# Changing a minibinder against ribosomal protein uL24

The target was large ribosomal subunit protein uL24 from Pseudomonadota.

Target sequence: MKKIRIGDEVVVIAGKDKGKRGTVTAVLNGRDRVLVTNVNMVRKHQKPNPNAGITGGIVDKEMPIHISNVGLYNPQTEKADRVGIKTLEDGRKVRFFKSNNEVVDT

Starting binder sequence: DREETRRLLSFAEELRELIKESKDEEELQRKIYEMLEENIQDESFKAMLQILIGKDMEMVEEIVESWYEHYKELLQ

The predicted pose of the binder on its target:
Amino acid sequence: MKKIRIGDEVVVIAGKDKGKRGTVTAVLNGRDRVLVTNVNMVRKHQKPNPNAGITGGIVDKEMPIHISNVGLYNPQTEKADRVGIKTLEDGRKVRFFKSNNEVVDT
Amino acid sequence: DREETRRLLSFAEELRELIKESKDEEELQRKIYEMLEENIQDESFKAMLQILIGKDMEMVEEIVESWYEHYKELLQ
Repeated sequence: MKKIRIGDEVVVIAGKDKGKRGTVTAVLNGRDRVLVTNVNMVRKHQKPNPNAGITGGIVDKEMPIHISNVGLYNPQTEKADRVGIKTLEDGRKVRFFKSNNEVVDT
Repeated sequence: DREETRRLLSFAEELRELIKESKDEEELQRKIYEMLEENIQDESFKAMLQILIGKDMEMVEEIVESWYEHYKELLQ
């Protein structure tokens, strides 16, 4: 079970975007990185490709950020938190917030 | 909901297969671009993916694989 999953709300805890919150849109396990909405924005030049319908130009985009630079947002403490994994009595594995032992919702 | 999750899984699966099968990079880019236009509503996220089509297809493949794994898991 992954500690950071698509749909999680995360807080950037280091780097230029420290303090920003966003939603995880992809998890790149081979790179130990995640895409987070409105975080790590850069400008990139996109080449036009008329055959593919690609207009091109300068665009803003979210670039992946290393998982060590984000923490899962804990709504009870209103801060970034670390995540543990535990097995419930019925055998299901769930994530929990380490600061207060609450199960991570959904 | 499960119906939306099935739709997203089907979308991710179709993209995944398209990337694996294509020999013509321009045709691949066009088809992926069209699929994104039809299926993704978030303009910022869509624009990011469209940039990657022309610059880093390996990252596009990793993103699509991430979606496939995620939605497949949710349905199990």

All structures and binding outcomes here were predicted by computer, and none was measured.

## 1. E26L/E62Y

The first mutant replaced two binder glutamates: E26 in helix 2, which hydrogen-bonded to target N51, and E62 in helix 4, which formed a salt bridge with target R31. Computed binding went down, and the starting design was kept. The mutant could not be placed reliably on the target. Losing either polar contact may have been responsible.

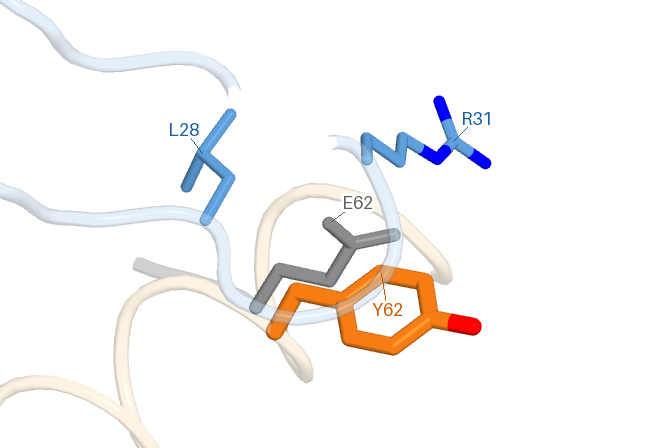
E62Y with target L28 and R31, showing the old side chain in gray, the new one in orange and target residues in blue. Throughout, dashed lines are the polar contacts of just the one model drawn; the discussion ignores those that don't recur across predictions.

## 2. E58Q

Binder E58, in helix 4, only grazed target R31. Making it glutamine left computed binding about the same, and the change was not kept. Q58 grazed the same arginine, so the charge probably contributed little in this pose.

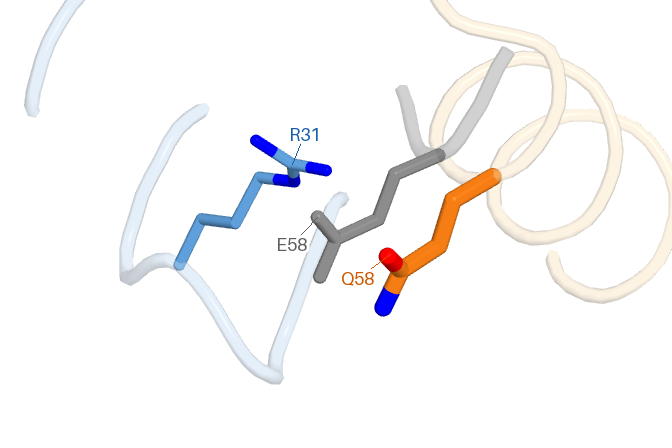
E58Q beside target R31.

## 3. Y33R

Arginine replaced Y33 in the binder's helix 2, which lay against target loop residues G53 and I54. Computed binding went up sharply, making this the best design so far.

R33 itself only brushed target Q46, A52 and I54, but the binder shifted. Its K55 now packed against target L35 and hydrogen-bonded to the backbone of target E62, and its M59 reached target M63, while its F45 left target T25. The gain probably came from this new seating more than from the arginine's own contacts.

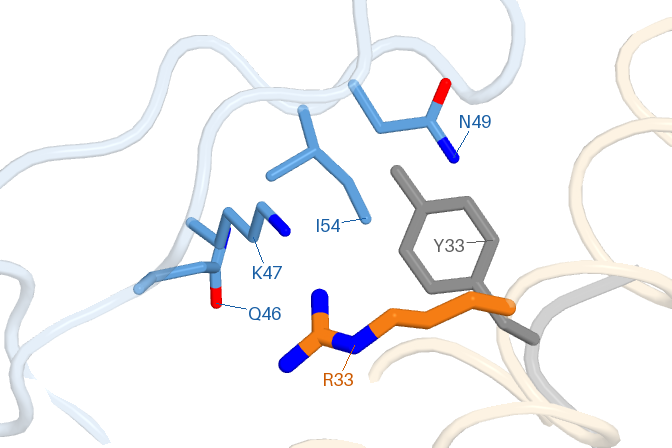
Y33R with target Q46, K47, N49 and I54, the old binder superposed on the new pose.

## 4. E37R

With Y33R carried forward, binder E37 in helix 2 hydrogen-bonded to target N49 and lay against N49, N51 and A52. Reversing its charge made little difference to computed binding, so glutamate stayed. R37 found no lasting partner, which suggested that the glutamate's contacts were dispensable.

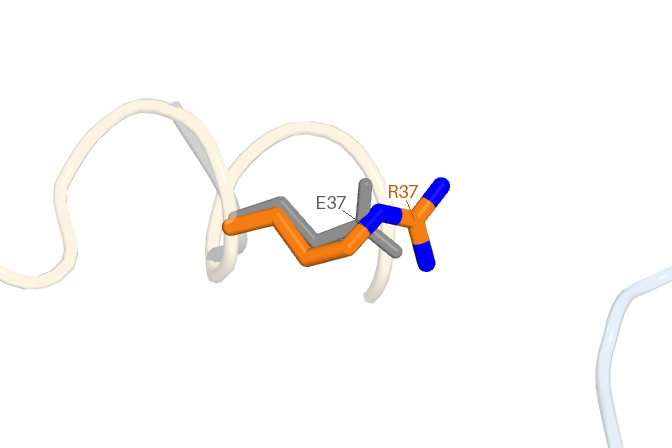
E37R, the old binder superposed on the new pose, with no target residue near enough to draw.

## 5. G54W

This mutant put tryptophan at binder G54, a helix 3 residue in marginal contact with target K44. Computed binding went down steeply, and the change was dropped. No dependable pose emerged. The bulky ring may have been hard to accommodate, but there were no contacts to confirm that.

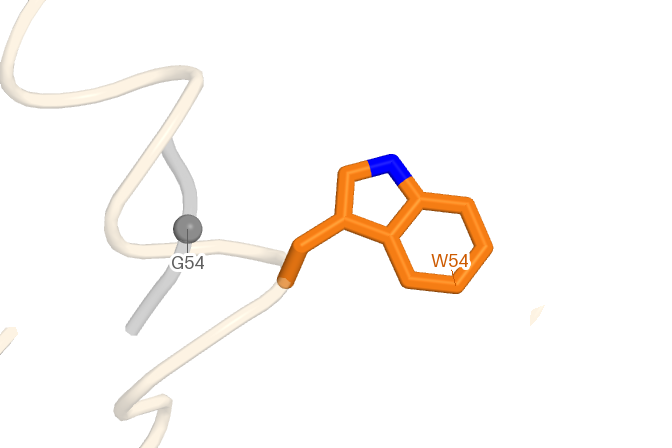
G54W superposed on the earlier design's pose, with no target residue near enough to draw.

## 6. E37F/E62H

Binder E37 sat on the target's N49 to A52 stretch, while binder E62 packed against target L28 and R31 and paired with the arginine's charge. With phenylalanine and histidine in their places, computed binding went down, and neither was kept.

F37 merely skimmed target N51. H62 preserved the packing but offered R31 a hydrogen bond in place of the salt bridge, and binder M59 and I63 lost contact with target M63 and L28, respectively. Weaker pairing with R31 was a plausible cause, although F37 could have contributed.

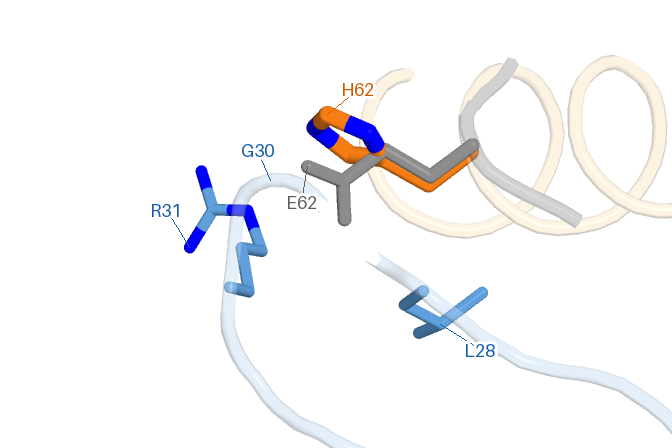
E62H with target L28, G30 and R31.

## 7. I51V/E62I

Here binder I51 in helix 3, lightly touching target T25 and L35, was shortened to valine, and binder E62, the partner of target R31, became isoleucine. Computed binding went far down, and the pair was discarded. The complex had no reliable pose. Isoleucine cannot form a salt bridge and suits a helix less well than glutamate, but its effect could not be separated from that of V51.

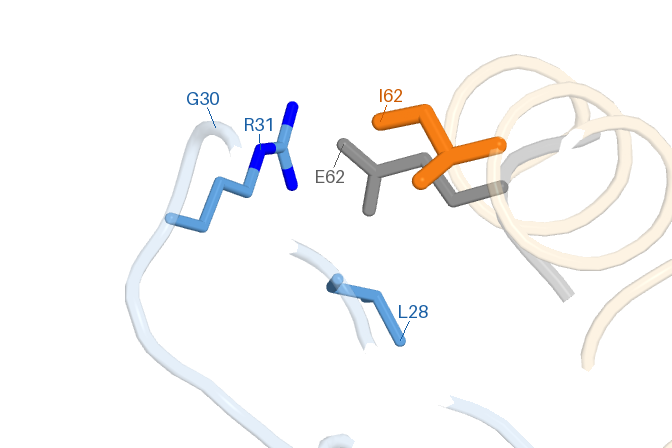
E62I with target L28, G30 and R31.

## 8. E37K

Lysine was next at binder E37, which contacted target N49, N51 and A52. Computed binding held about level, and the Y33R mutant remained the best design so far. Like arginine, lysine made no persistent contact, again implying that little depended on this glutamate.

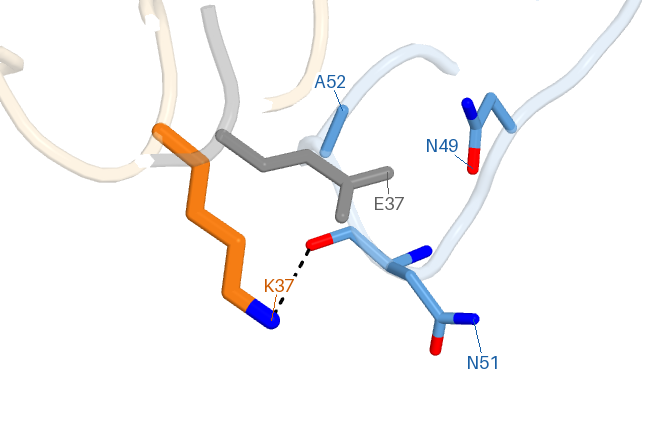
E37K with target N49, N51 and A52.

## 9. E62K/E73I

Both changes fell on salt bridges from the binder's helix 4, E62 to target R31 and E73 to target R5. Computed binding went down heavily, and both glutamates were retained. No trustworthy pose was found. Lysine could have repelled R31 while isoleucine left R5 without a partner, and either might account for the loss.

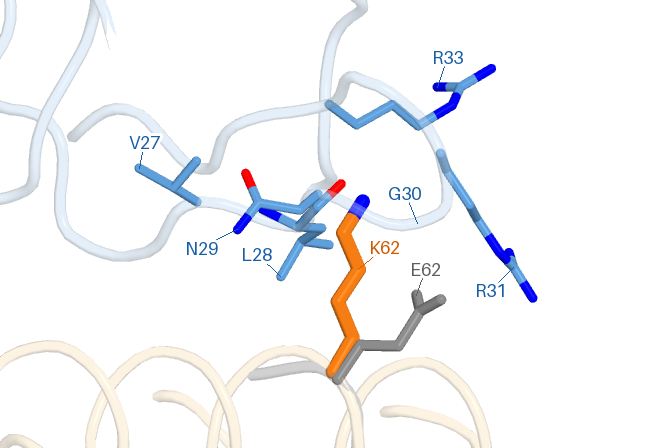
E62K superposed on the earlier design's pose, with target V27, L28, N29, G30, R31 and R33.

## 10. I40V/E58Q

Binder I40, in a loop, rested on target A52, and binder E58 now formed a salt bridge with target R31. Changing them to valine and glutamine hardly moved computed binding, and the mutant was set aside. V40 still reached A52 and Q58 hydrogen-bonded to R31, so these conservative replacements apparently did much the same jobs.

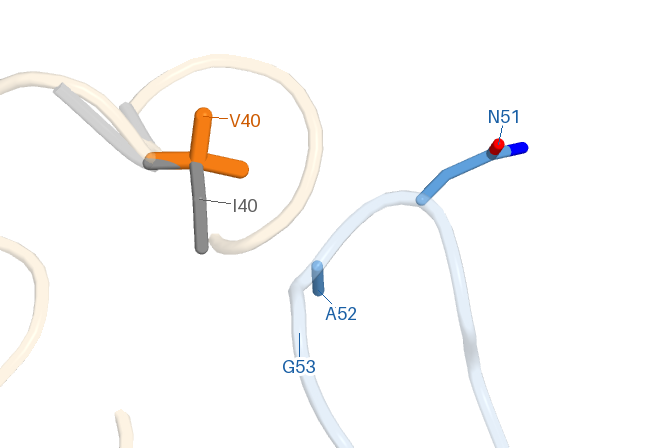
I40V with target N51, A52 and G53.

## 11. K55Y

Tyrosine replaced K55, in the loop between the binder's helices 3 and 4. The lysine had packed against target L35 and hydrogen-bonded to the backbone of target E62. Computed binding went up, and Y33R/K55Y became the best design so far.

Y55 kept that hydrogen bond and lay against target strand residues K61 and E62. Elsewhere, binder I53 gained a backbone hydrogen bond to target K61, binder M59 met target L35, and binder E69 bonded to target N29, though binder I63 lost target L28. The flat ring probably gave the strand a broader, firmer surface than the flexible lysine had.

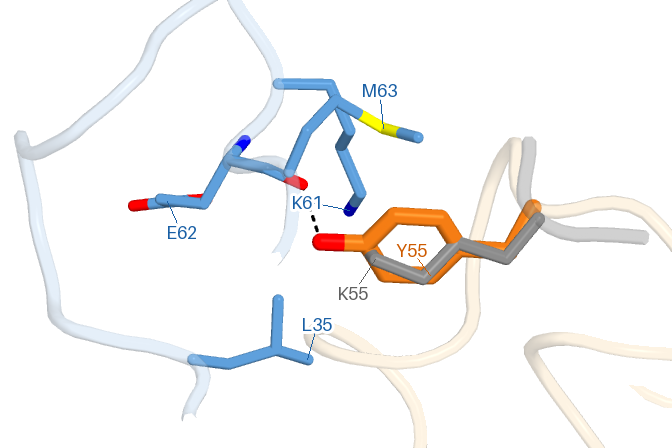
K55Y with target L35, K61, E62 and M63.

## 12. D1S/G54K

On this new background, serine replaced binder D1, which had no stable target contact, and lysine replaced binder G54, which made a backbone hydrogen bond to target K44. Computed binding went down sharply, and the mutant was dropped.

Neither new residue held onto the target, and the binder moved. Its F45 returned to target T25, its I51 left that residue, and its I53 and Y55 lost their contacts with target K61. The lysine was the likelier cause, since only position 54 had been at the interface.

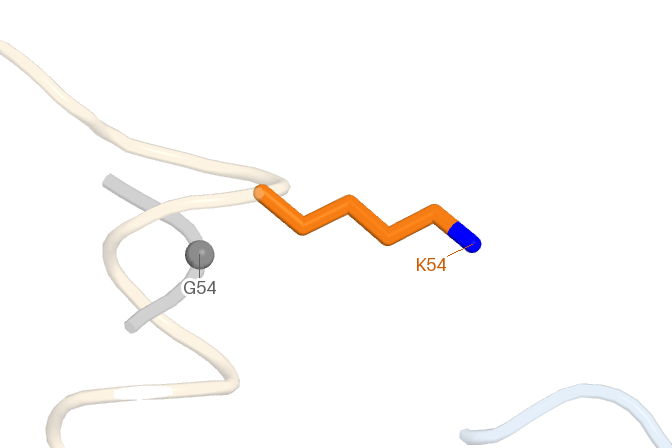
G54K, the old binder superposed on the new pose, with no target residue near enough to draw.

## 13. G54K

The lysine was then introduced alone at binder G54, the backbone partner of target K44. Again computed binding went far down, so D1S had not been needed for the loss, and Y33R/K55Y stood.

K54 had no steady partner, and the pose shifted in a similar way. Binder I51 left target T25, and binder I53 and Y55 lost their hydrogen bonds to target K61 and E62. In this background, lysine seemed to unseat the binder from that strand.

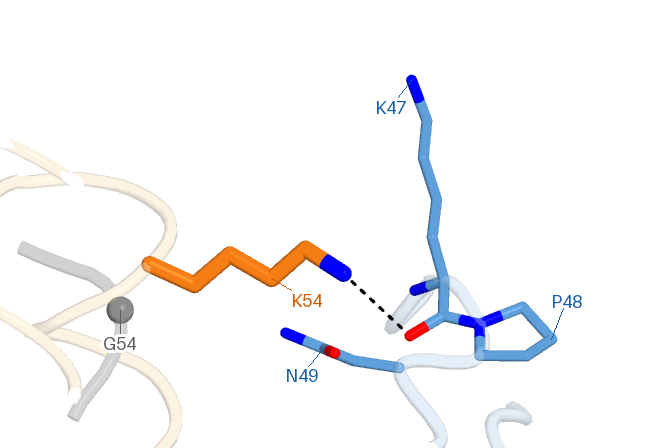
G54K with target K47, P48 and N49, the old binder superposed on the new pose.

## 14. I40E

By now the binder's loop residue I40 had no consistent contact with the target. Computed binding was essentially unchanged with glutamate there, and isoleucine stayed. E40 also remained free of the target. The hydrogen bond from binder E69 to target N29 disappeared, apparently at little cost.

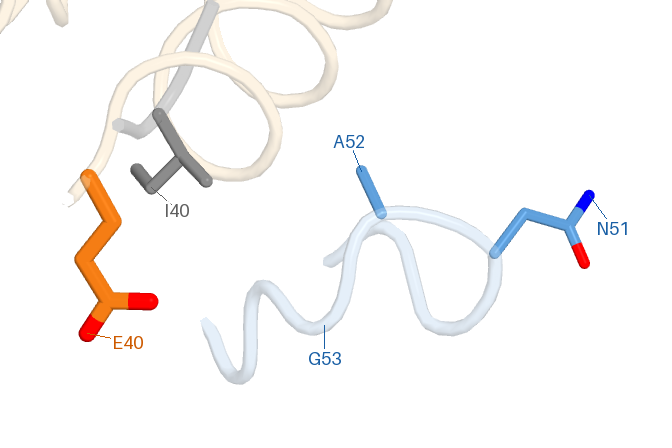
I40E with target N51, A52 and G53.

## 15. I53D

Aspartate replaced binder I53 in helix 3, which made a backbone hydrogen bond to target K61. Computed binding stayed about where it was, and the change was not adopted. D53 preserved that bond and added one to target Q46, while binder M59 lost target L35. The new bond may only have offset the lost packing or the cost of taking water from a carboxylate.

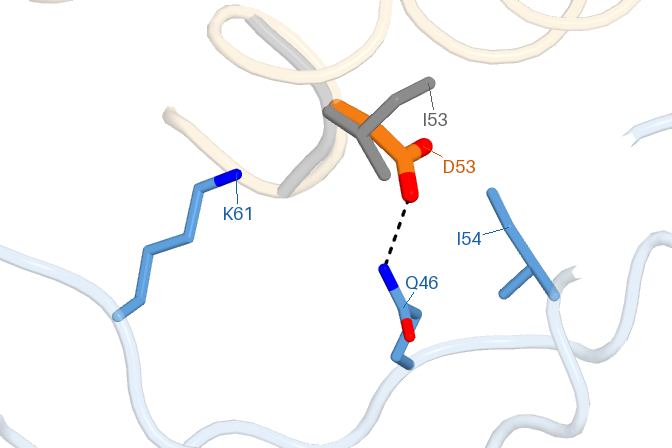
I53D with target Q46, I54 and K61.

## 16. G54K/M57R

This mutant combined lysine at binder G54, whose backbone bonded to target K44, with arginine at binder M57, a helix 4 residue without a regular target contact. Computed binding went up, and both changes joined the best design so far.

This time K54 packed against target K61 and formed a salt bridge with target E62. Binder R33 gained contact with target G53, while the hydrogen bonds from binder I53 and E69 were lost. R57 made no steady target contact, yet it was all that distinguished this mutant from G54K alone. It may have altered the local conformation or electrostatics so that the lysine could engage, but the contacts did not show how, and M57R was never tested by itself.

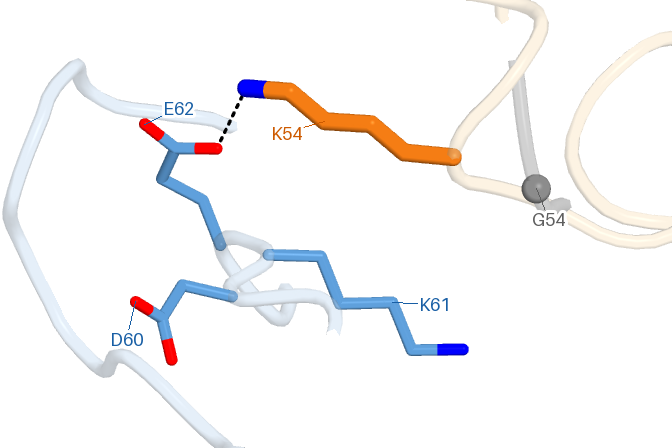
G54K with target D60, K61 and E62, the old binder superposed on the new pose.

## 17. R33G/E34R

In the binder's helix 2, glycine replaced R33, which rested on target G53 and I54, and arginine replaced E34, which had no settled target partner. Computed binding went down by a wide margin, and the pair was rejected.

Neither new residue engaged the target. The binder shifted toward target V59 and D60, losing the contacts of its E26, I51 and K54 with target N49, T25 and K61, respectively. Glycine probably removed a support and loosened the helix, although E34R may have shared the blame.

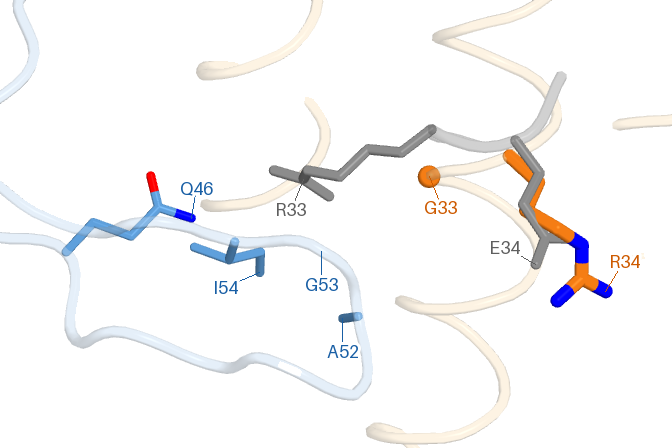
R33G/E34R with target Q46, A52, G53 and I54.

## 18. R33K

Lysine preserved the charge of binder R33, which lay on target G53 and I54. Computed binding went down, so arginine was retained. K33 settled on target A52 instead, and binder E26 lost its hydrogen bond to target N49. Positive charge alone seemed insufficient, and arginine's reach or flat guanidinium group probably mattered.

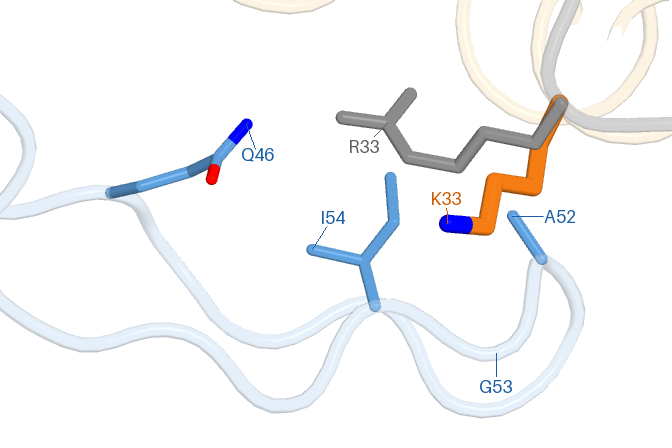
R33K with target Q46, A52, G53 and I54.

## 19. I53V

Binder I53, now just brushing target Q46, was trimmed to valine. There was no appreciable change in computed binding, and isoleucine was kept. V53 had no sustained target contact, and together with I53D this suggested that the side chain mattered little.

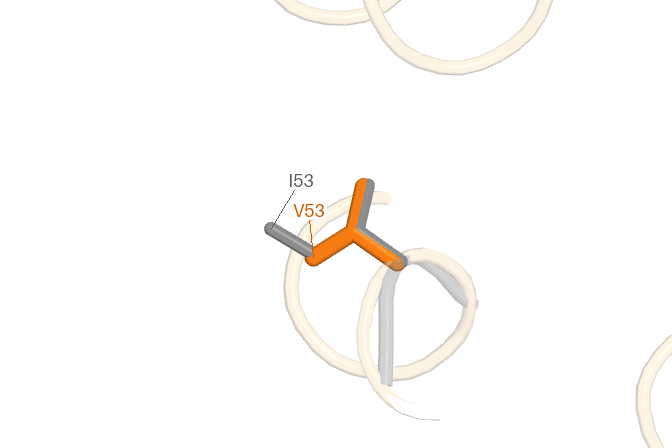
I53V, with no target residue near enough to draw.

## What the target wants from a binder

The best design overall was mutant 16, which carried Y33R/G54K/K55Y/M57R. Its computed binding was far above that of the start, and its interface was predicted with confidence.

Final binder sequence: DREETRRLLSFAEELRELIKESKDEEELQRKIREMLEENIQDESFKAMLQILIKYDREMVEEIVESWYEHYKELLQ

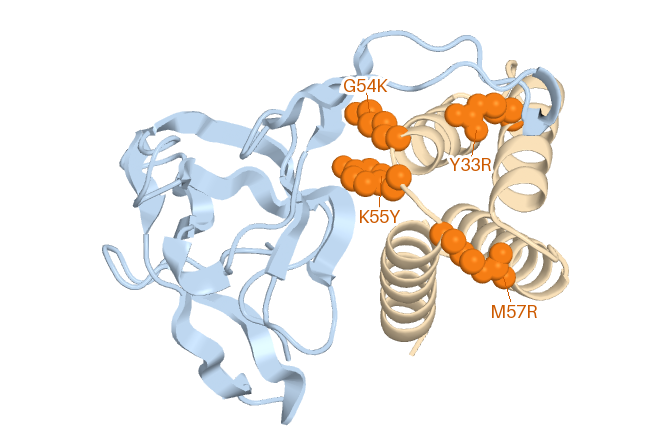
The whole final complex, with the target in pale blue, the binder in pale orange and side chains that differ from the start as orange spheres.

The predictions favored a binder that laid helix 4 across the target's strands. Hydrophobic M59 and I63 covered target L35 and reached P64 and A26, respectively. Binder S66 and W67 hydrogen-bonded to the backbone of target V27 and T25, binder H70 lay on target I6, and I51 from helix 3 also met target T25. None of these was changed alone, so their importance was inferred from the structure.

Along target K61 and E62, the predictions favored tyrosine at binder position 55, offering both a ring and a hydrogen bond, and lysine at 54 only when accompanied by R57. Against target G53 and I54, they preferred arginine at binder position 33 to tyrosine or lysine, with binder E26 and R30 nearby on target N49 and A52.

The changes to avoid were tryptophan or an unaccompanied lysine at binder position 54 and a shorter side chain at 33. Keeping binder E62 also looked prudent: every mutant that replaced it had lower computed binding, although each carried a second change and its salt bridge to target R31 was not among the final contacts. Single changes at binder positions 37, 40, 53 and 58 were about neutral. The largest predicted gain and several of the largest losses came with a shift of the whole binder, so how it sat appeared to matter more than any one added hydrogen bond.